Designing a minibinder against a Xanthocytophaga STAS/SEC14 domain-containing protein

The surface that the binder covers on its target, a STAS/SEC14 domain-containing protein from Xanthocytophaga, combines a largely hydrophobic helical face with loops carrying aromatic, polar and charged side chains. The binder is a helical protein of 86 residues. All structures and changes in binding described here are computed rather than measured.

Target sequence: MKEIAKTPQYEIAIDETKNRVYLKVLGYWRNAESVANYISDWRKTLALLKPNFTLLTDLTTMLTHPAEVLGIHKQAQELLTENGLRHTAEVAPKDFVTAFQLSKVAKSSQMPVRQFPTVAEAEAFLDTLI

Starting binder sequence: SQEETYLRLKNYLIGLTPEVINLIPEGPGDPTDKEKRIVELLIKAIKIFIKAGRNITEEIFMEIMKILMEIMALISEVRLEIAEAQ

Predicted complex (target, then binder):
Amino acid sequence: MKEIAKTPQYEIAIDETKNRVYLKVLGYWRNAESVANYISDWRKTLALLKPNFTLLTDLTTMLTHPAEVLGIHKQAQELLTENGLRHTAEVAPKDFVTAFQLSKVAKSSQMPVRQFPTVAEAEAFLDTLI
Amino acid sequence: SQEETYLRLKNYLIGLTPEVINLIPEGPGDPTDKEKRIVELLIKAIKIFIKAGRNITEEIFMEIMKILMEIMALISEVRLEIAEAQ
């Protein structure tokens, strides 16, 4: 497991043997400045991944995000989709309102995503795609 | 289900109410504009929820969720402002 980024707002790590990236989104992102390196950290991450990589996204401790920041999430989703993303397994936010906010963003995205109640189940699903 | 949706909203509003009250300081002075807005929005959401009763249509659900998203954003901003003042 190789750590690419670890900030108060997000964590990105890669397992090169599985061709898999792990994202953890933490809490409330106040504005675009608070996550100024997010897209550049994704570009660094993509440079280390092969085509048809998988993504595990842990959103369990995520809270609602302002509209300004939702655009950054959409930009990242588009970047991943355009650069060889095969499938995402997502662990939904525990906060009901945050999960609802995200369902509206995911509806506008064409990224292949499945939701799971736990990280272990999300990992097991992605392992079936090898 | 419609009953599952009703219980989830009820429990969310029950849990949110003390969080809102605990944001208001016990010291001297009036609540801030953001704190007043949070309270006004919570009251609005509760009134809509009670008026609907167990008949929560998709339109009513969407209206309540939109209000809750605004409340959560304001609570997050107030908490950041408190932390910055420390």
């Amino acid at each position: 497991m190789k750590e690419i980024a670890k900030t108060p707002q997000y964590e990105i790590a890669i397992d090169e043997t599985k061709n898999r990236v792990y994202l953890k989104v933490l809490g409330y992102w106040r504005n675009a400045e608070s996550v100024a390196n997010y897209i550049s950290d994704w570009r660094k991450t993509l440079a280390l991944l092969k085509p048809n990589f998988t993504l595990l996204t842990d959103l369990t401790t995520m809270l609602t995000h302002p509209a300004e920041v939702l655009g950054i999430h959409k930009q990242a989703q588009e970047l991943l989709t355009e650069n060889g993303l095969r499938h995402t397994a997502e662990v939904a936010p525990k906060d009901f309102v945050t999960a609802f906010q995200l369902s509206k963003v995911a509806k506008s995205s064409q990224m292949p995503v499945r939701q799971f109640p736990t990280v272990a189940e999300a990992e097991a699903f992605l392992d079936t795609l090898i | 289900s419609q009953e599952e949706t009703y219980l989830r909203l009820k429990n969310y509003l029950i849990g949110l109410t003390p969080e809102v009250i605990n944001l208001i300081p016990e010291g001297p002075g009036d609540p801030t504009d953001k704190e007043k807005r949070i309270v006004e929005l919570l009251i609005k959401a509760i009134k809509i929820f009670i008026k609907a009763g167990r008949n929560i249509t998709e339109e009513i659900f969407m209206e309540i969720m939109k209000i809750l998203m605004e409340i959560m954003a304001l609570i997050s901003e107030v908490r950041l402002e408190i932390a910055e003042a420390q």

The binder's third helix supplies most of the interface, running from target Phe96, Val97 and Phe100 to the loop bearing target Tyr28 and Arg30. Its first helix adds Arg8 and Tyr12. Each mutant is built on and compared with the baseline, the best design so far, and its substitutions are carried forward only if it becomes the new baseline.

How is M72W predicted to affect complex formation with the target? Complex formation is predicted to be strongly disfavoured. Binder Met72, midway along the third helix, rests against target Thr64. With tryptophan there, the binder cannot be placed reliably on the target, which suggests that a bulky, rigid ring fits poorly where a flexible chain lay.

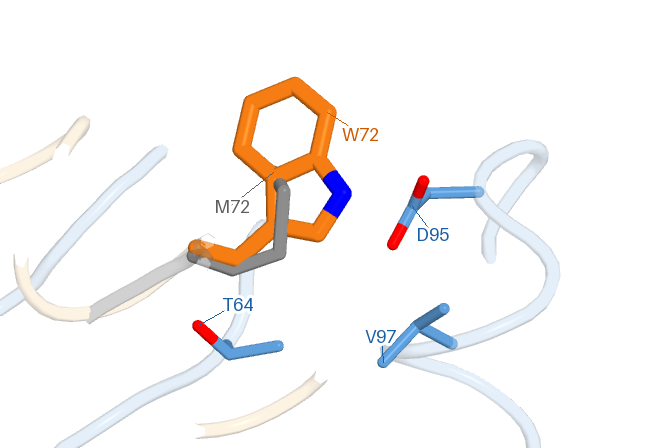
M72W is shown with target Thr64, Asp95 and Val97, with the old side chain in gray, the new one in orange and target residues in blue. In every panel, a dashed line is a polar contact in that particular model; only those that persist from model to model count as bonds in the text.

Is binding lost with S76G, E77D and L80E together? Yes, predicted binding declines sharply. In the baseline, all three binder residues touch target Tyr28, while Glu77 forms a salt bridge with target Arg30 and Leu80 lies against it. The mutant has no dependable binding mode. Glycine may loosen the helix, aspartate shortens the acid's reach and glutamate replaces a hydrophobic contact, but their effects cannot be separated.

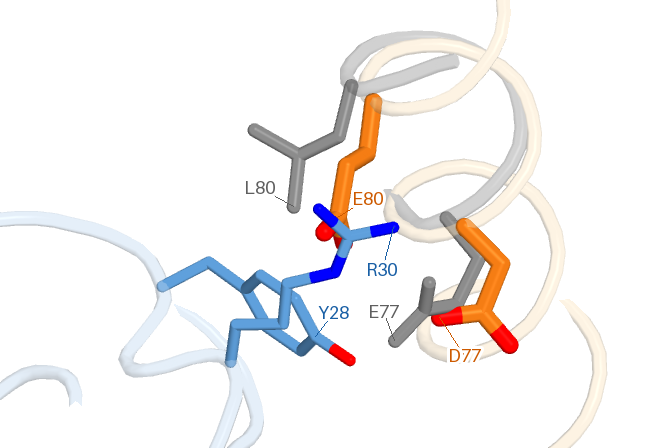
L80E and E77D are shown with target Tyr28 and Arg30.

Does combining F61A, S76G and L80I help or hurt? It is predicted to hurt greatly, and the binder's placement becomes uncertain. Alanine removes the ring with which binder Phe61 meets target Phe96 and Phe100, while the other substitutions alter the surface facing target Tyr28. Both ends of the interface may therefore suffer.

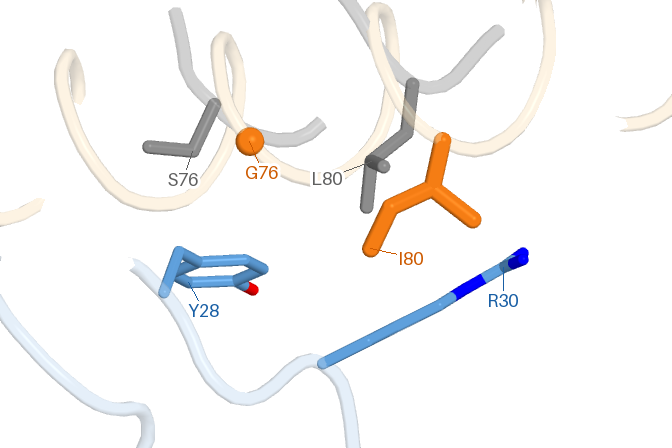
L80I and S76G are shown with target Tyr28 and Arg30.

What is the impact of E77F on binding strength? Predicted binding strength is essentially unaffected, and the baseline stays. Binder Glu77 gives up its hydrogen bond to target Tyr28 and its salt bridge to target Arg30, but phenylalanine lies against both. Binder Leu80 loses touch with that pair, while binder Met72 reaches target Val97. The new packing may roughly repay the losses.

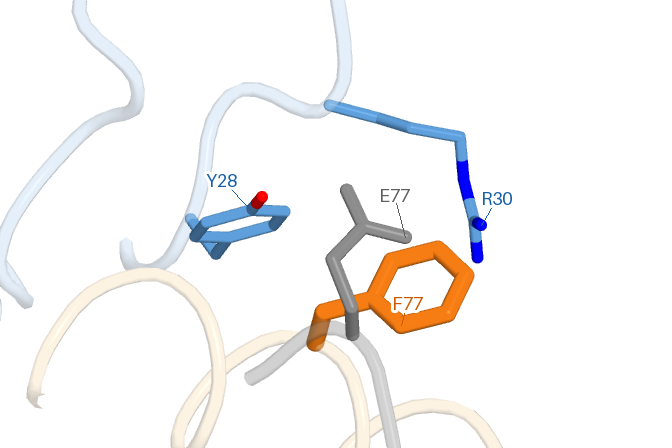
E77F is shown with target Tyr28 and Arg30.

Assume E84R is introduced. Is binding predicted to drop? Yes, it is predicted to drop. Binder Glu84, near the end of the third helix, forms a salt bridge with target Arg30, and arginine puts a like charge there instead. Repulsion in place of attraction is the likely cause, although binder Met72 also loses contact with target Thr64.

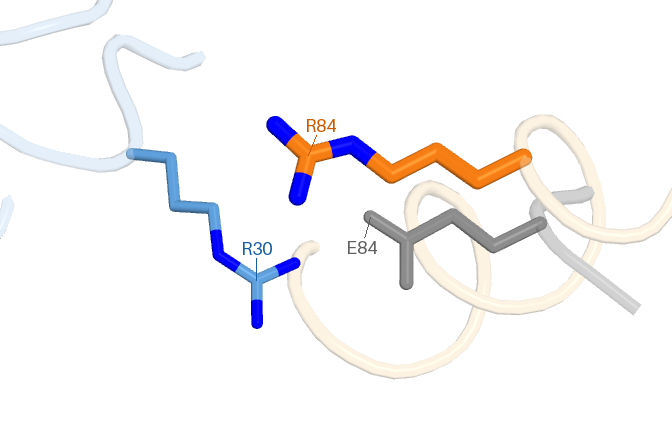
E84R is shown with target Arg30.

What do Y12K, L80I and E81L do to complex formation? It is predicted to be heavily disfavoured, with no well-defined complex. Binder Tyr12 hydrogen-bonds to target Asp95 and covers target Phe96 and Val97, a double role that lysine is unlikely to fill. Binder Leu80 and Glu81, the latter only grazing target Arg30, change too, so the blame cannot be assigned to one position.

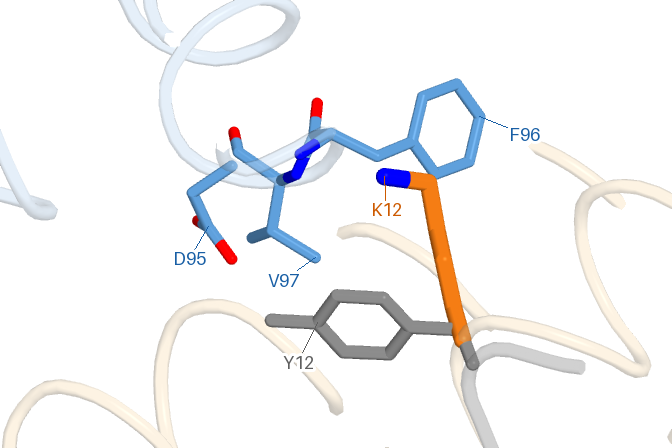
Y12K is shown with target Asp95, Phe96 and Val97.

Is binding lost with M72R? No, a gain is predicted, and this mutant becomes the baseline. Binder Arg72 keeps methionine's contact with target Thr64, adds one with target Val97 and forms a salt bridge with target Asp95. The site appears to suit a flexible hydrocarbon stem ending in a positive charge.

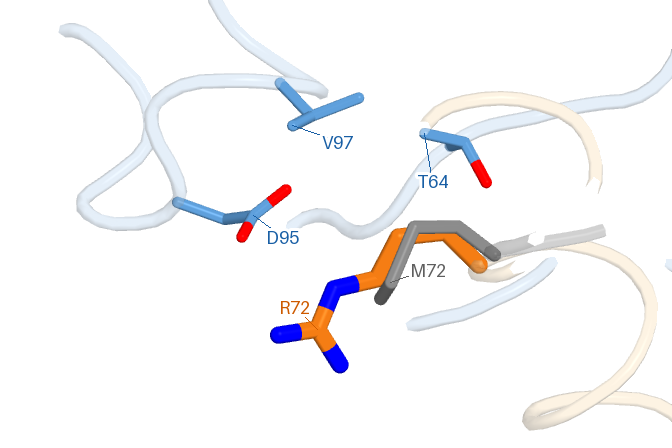
M72R is shown with target Thr64, Asp95 and Val97.

Do R8L, L68V and L80Q together help or hurt? They hurt predicted binding severely and leave the binder's position unresolved. In the baseline, binder Arg8 meets target Phe96, Leu68 meets target Val97, and Leu80 meets target Tyr28 and Arg30. Leucine and valine shorten the first two side chains and glutamine makes the third polar, so any of these contacts could be weakened.

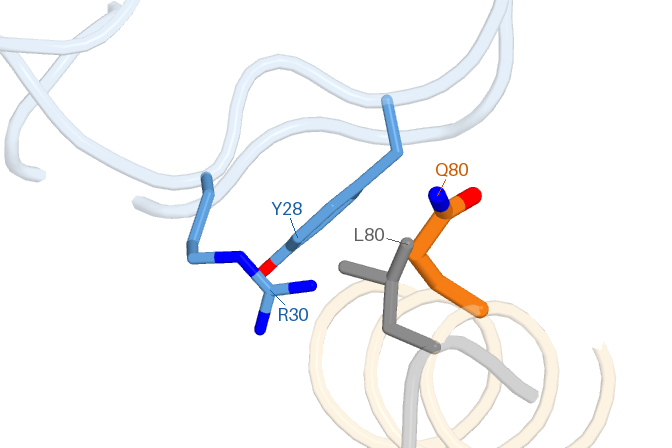
L80Q is shown with target Tyr28 and Arg30.

How does R72E affect binding strength? Predicted binding strength decreases. Binder Glu72 gains hydrogen bonds to target Thr64, including its backbone, and Thr98, but the salt bridge to target Asp95 gives way to neighbouring negative charges. Binder Tyr12 also loses its hold on that aspartate. Charge matching seems to outweigh the added hydrogen bonds.

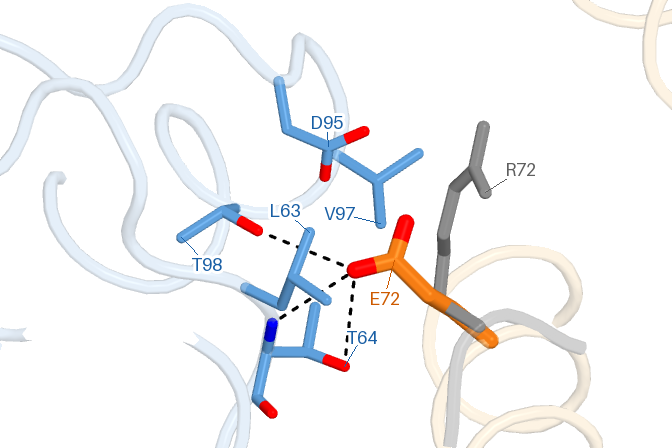
R72E is shown with target Thr64, Asp95, Val97 and Thr98.

Suppose R72Y, E77M and E84K are introduced. Is binding predicted to drop? Yes, it is predicted to drop steeply, and no trustworthy arrangement of the partners emerges. The substitutions remove the binder's salt bridges to target Asp95 and Arg30, and Lys84 could repel that arginine. Lost charge complementarity is a plausible explanation for the combined result.

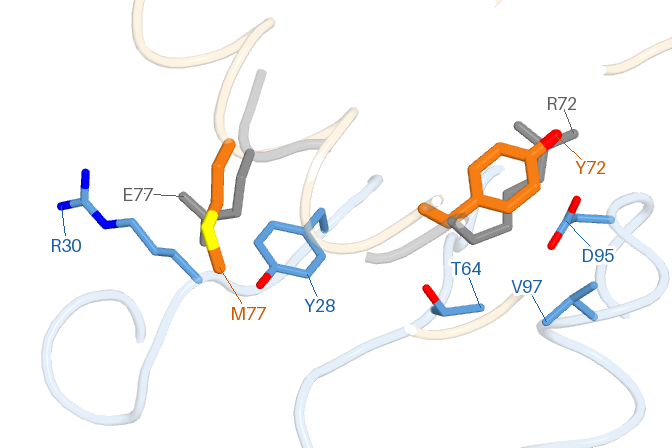
R72Y and E77M are shown with target Tyr28, Arg30, Thr64, Asp95 and Val97.

What outcome is expected for complex formation with R8I? It is predicted to be disfavoured. Isoleucine on the binder's first helix still touches target Phe96, as arginine does, and the only contact lost is between binder Arg72 and target Val97. The contacts do not clearly explain this result.

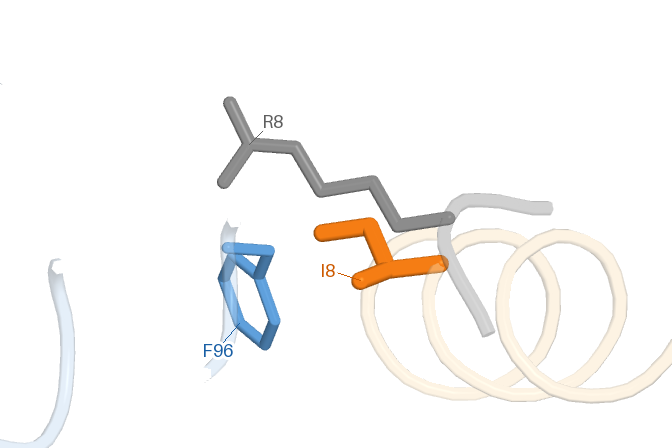
R8I is shown with target Phe96.

Is binding lost with Y12D, E81T and E84I? Yes, computed binding declines greatly, and the complex cannot be modelled with confidence. Aspartate replaces the ring of binder Tyr12 with a negative charge near target Asp95, while isoleucine removes the salt bridge from binder Glu84 to target Arg30. Either could be costly, and the share of the peripheral E81T is unknown.

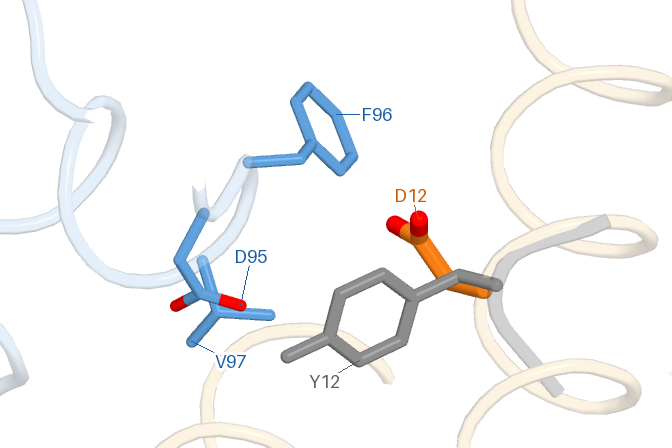
Y12D is shown with target Asp95, Phe96 and Val97.

Does the combination of M69E, A73V and S76N help or hurt? It is predicted to help greatly, and all three join Arg72 in the baseline. Binder Met69 touches target Val97, Phe100 and Gln101, whereas Glu69 hydrogen-bonds to Gln101 and forms a salt bridge with target Lys104. Binder Ala73 only brushes the target, but the larger Val73 sits against target Thr64 and Pro66. Binder Asn76 keeps serine's contact with target Tyr28, reaches target Leu63 and hydrogen-bonds to the backbone of target Thr64. This mutant alone cannot show which change matters most.

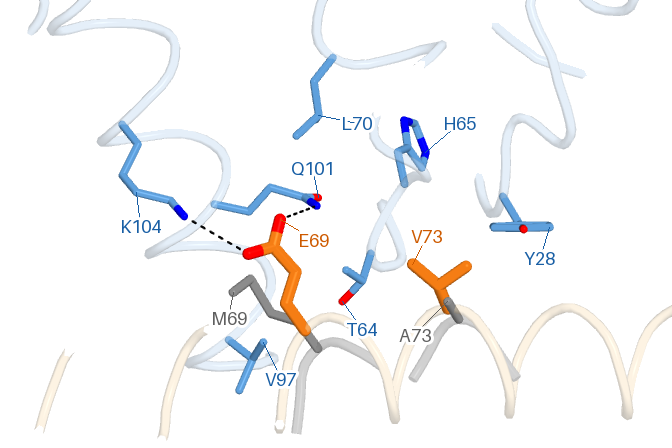
M69E and A73V are shown with target Tyr28, Thr64, Val97, Gln101 and Lys104.

What impact do Y12H, E77D and L80Y have on binding strength? Predicted binding strength decreases sharply. Binder His12 retains contact with target Val97 but not Asp95 or Phe96, and binder Arg72 loses its salt bridge. Binder Asp77 still pairs with target Arg30 but no longer hydrogen-bonds to target Tyr28, which binder Tyr80 fails to touch. Binder Leu9 gains contact with target Phe96, while binder Lys34 approaches the like-charged Arg30. Looser engagement of target Asp95 and Tyr28 may underlie the decline.

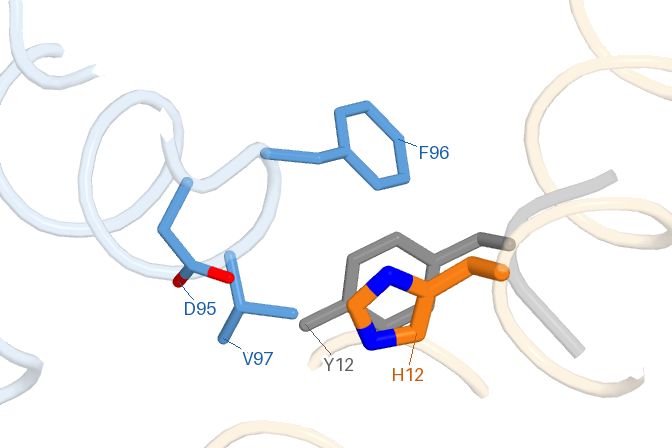
Y12H is shown with target Asp95, Phe96 and Val97.

Assume P18K is introduced. Is binding predicted to drop? No, it is predicted to stay about level, and the substitution is not kept. Neither proline nor lysine at this position in the binder's first helix makes lasting contact with the target, which probably explains the indifference.

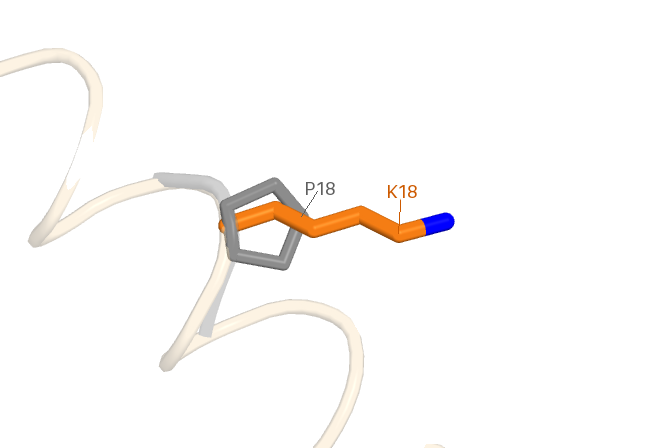
P18K is shown with no target residue near enough to be drawn.

How do M65A, N76Q and L80F affect complex formation? It is predicted to be strongly disfavoured, and the binder finds no reliable position. Binder Met65 spans target Phe96, Val97 and Phe100, so alanine probably leaves a gap. Glutamine may also misplace the amide that binder Asn76 offers to target Thr64, and phenylalanine may crowd target Tyr28 and Arg30.

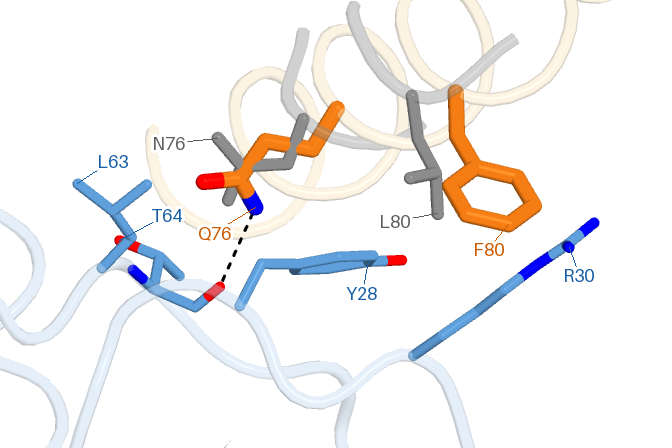
N76Q and L80F are shown with target Tyr28, Arg30, Leu63 and Thr64.

Is binding lost with R72K? No, it is predicted to be preserved, though the baseline keeps arginine. Binder Lys72 makes the same contacts with target Thr64 and Val97 and the same salt bridge with target Asp95. This supports the inference that a positive charge on a long, flexible chain is what counts here.

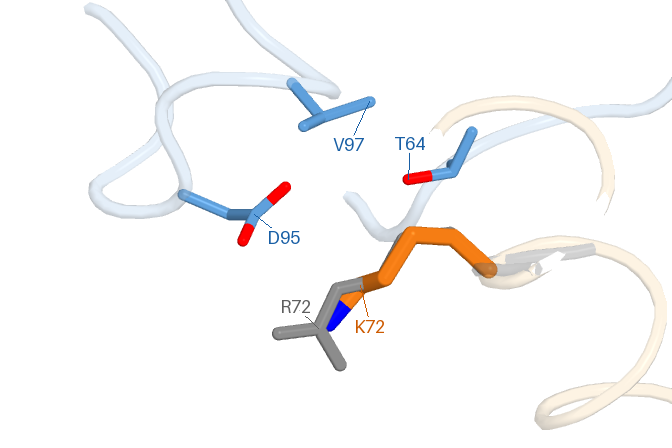
R72K is shown with target Thr64, Asp95 and Val97.

Does N76R help or hurt? It hurts predicted binding badly. Binder Arg76 still touches target Tyr28 and Leu63, but asparagine's hydrogen bond to the backbone of target Thr64 is gone. The lost bond, perhaps together with arginine's bulk and charge, is the likely cause.

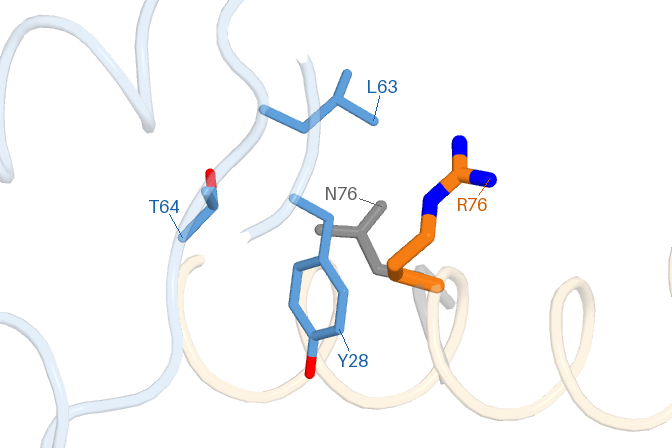
N76R is shown with target Tyr28, Leu63 and Thr64.

What does E69M do to binding strength? Predicted binding strength is about unchanged, so the baseline keeps Glu69. Restoring methionine trades the hydrogen bond to target Gln101 and the salt bridge to target Lys104 for packing against target Thr64, Val97 and Gln101. Since this reversal makes little difference, the earlier large gain probably owes more to A73V, S76N or both.

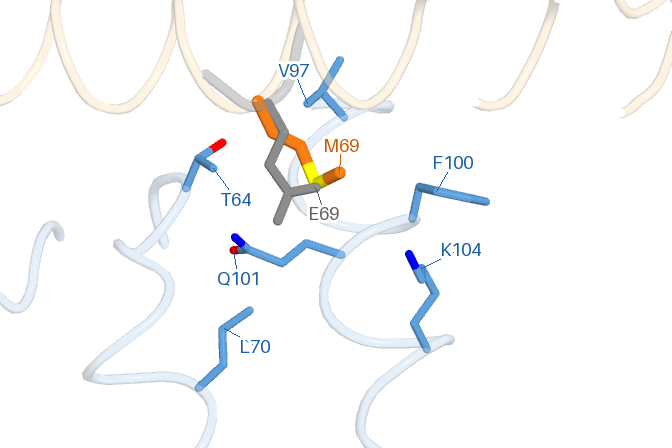
E69M is shown with target Thr64, Val97, Phe100, Gln101 and Lys104.

The best design overall carries M69E, M72R, A73V and S76N. It is predicted to bind far better than the starting design, and its interface is modelled with confidence.

Final binder sequence: SQEETYLRLKNYLIGLTPEVINLIPEGPGDPTDKEKRIVELLIKAIKIFIKAGRNITEEIFMEIMKILEEIRVLINEVRLEIAEAQ

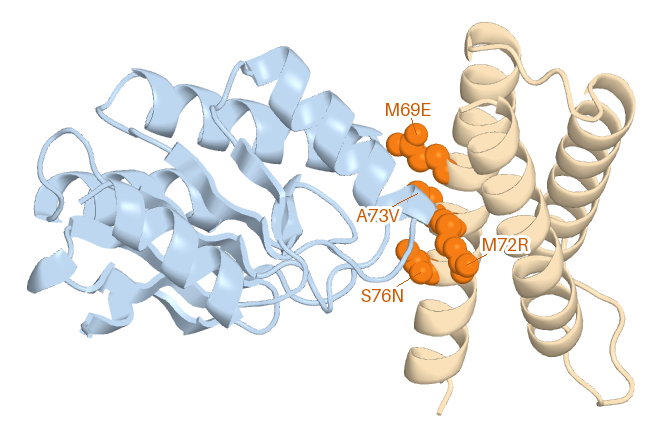
The final complex is shown with the target in pale blue, the binder in pale orange and the side chains that differ from the start as orange spheres.

The predictions favour a binder that covers target Phe96, Val97 and Phe100 with hydrophobic side chains, here Phe61, Met62, Met65 and Leu68, and adds Tyr12 to reach target Asp95. Support for these comes from modelled contacts and combined substitutions, so their individual weights are uncertain. At binder position 8, arginine is preferred to isoleucine.

In the middle of the interface, the predictions favour arginine or lysine at binder position 72, facing target Asp95, and Val73 with Asn76 against the target loop around Thr64. Binder position 69 accepts glutamate or methionine. Near target Tyr28 and Arg30, they favour glutamate or phenylalanine at binder position 77 and glutamate at 84. Leucine is the safest choice at 80, although it is never changed alone. They argue against tryptophan or an acid at 72, arginine at 76, and a positive charge at 84 facing target Arg30.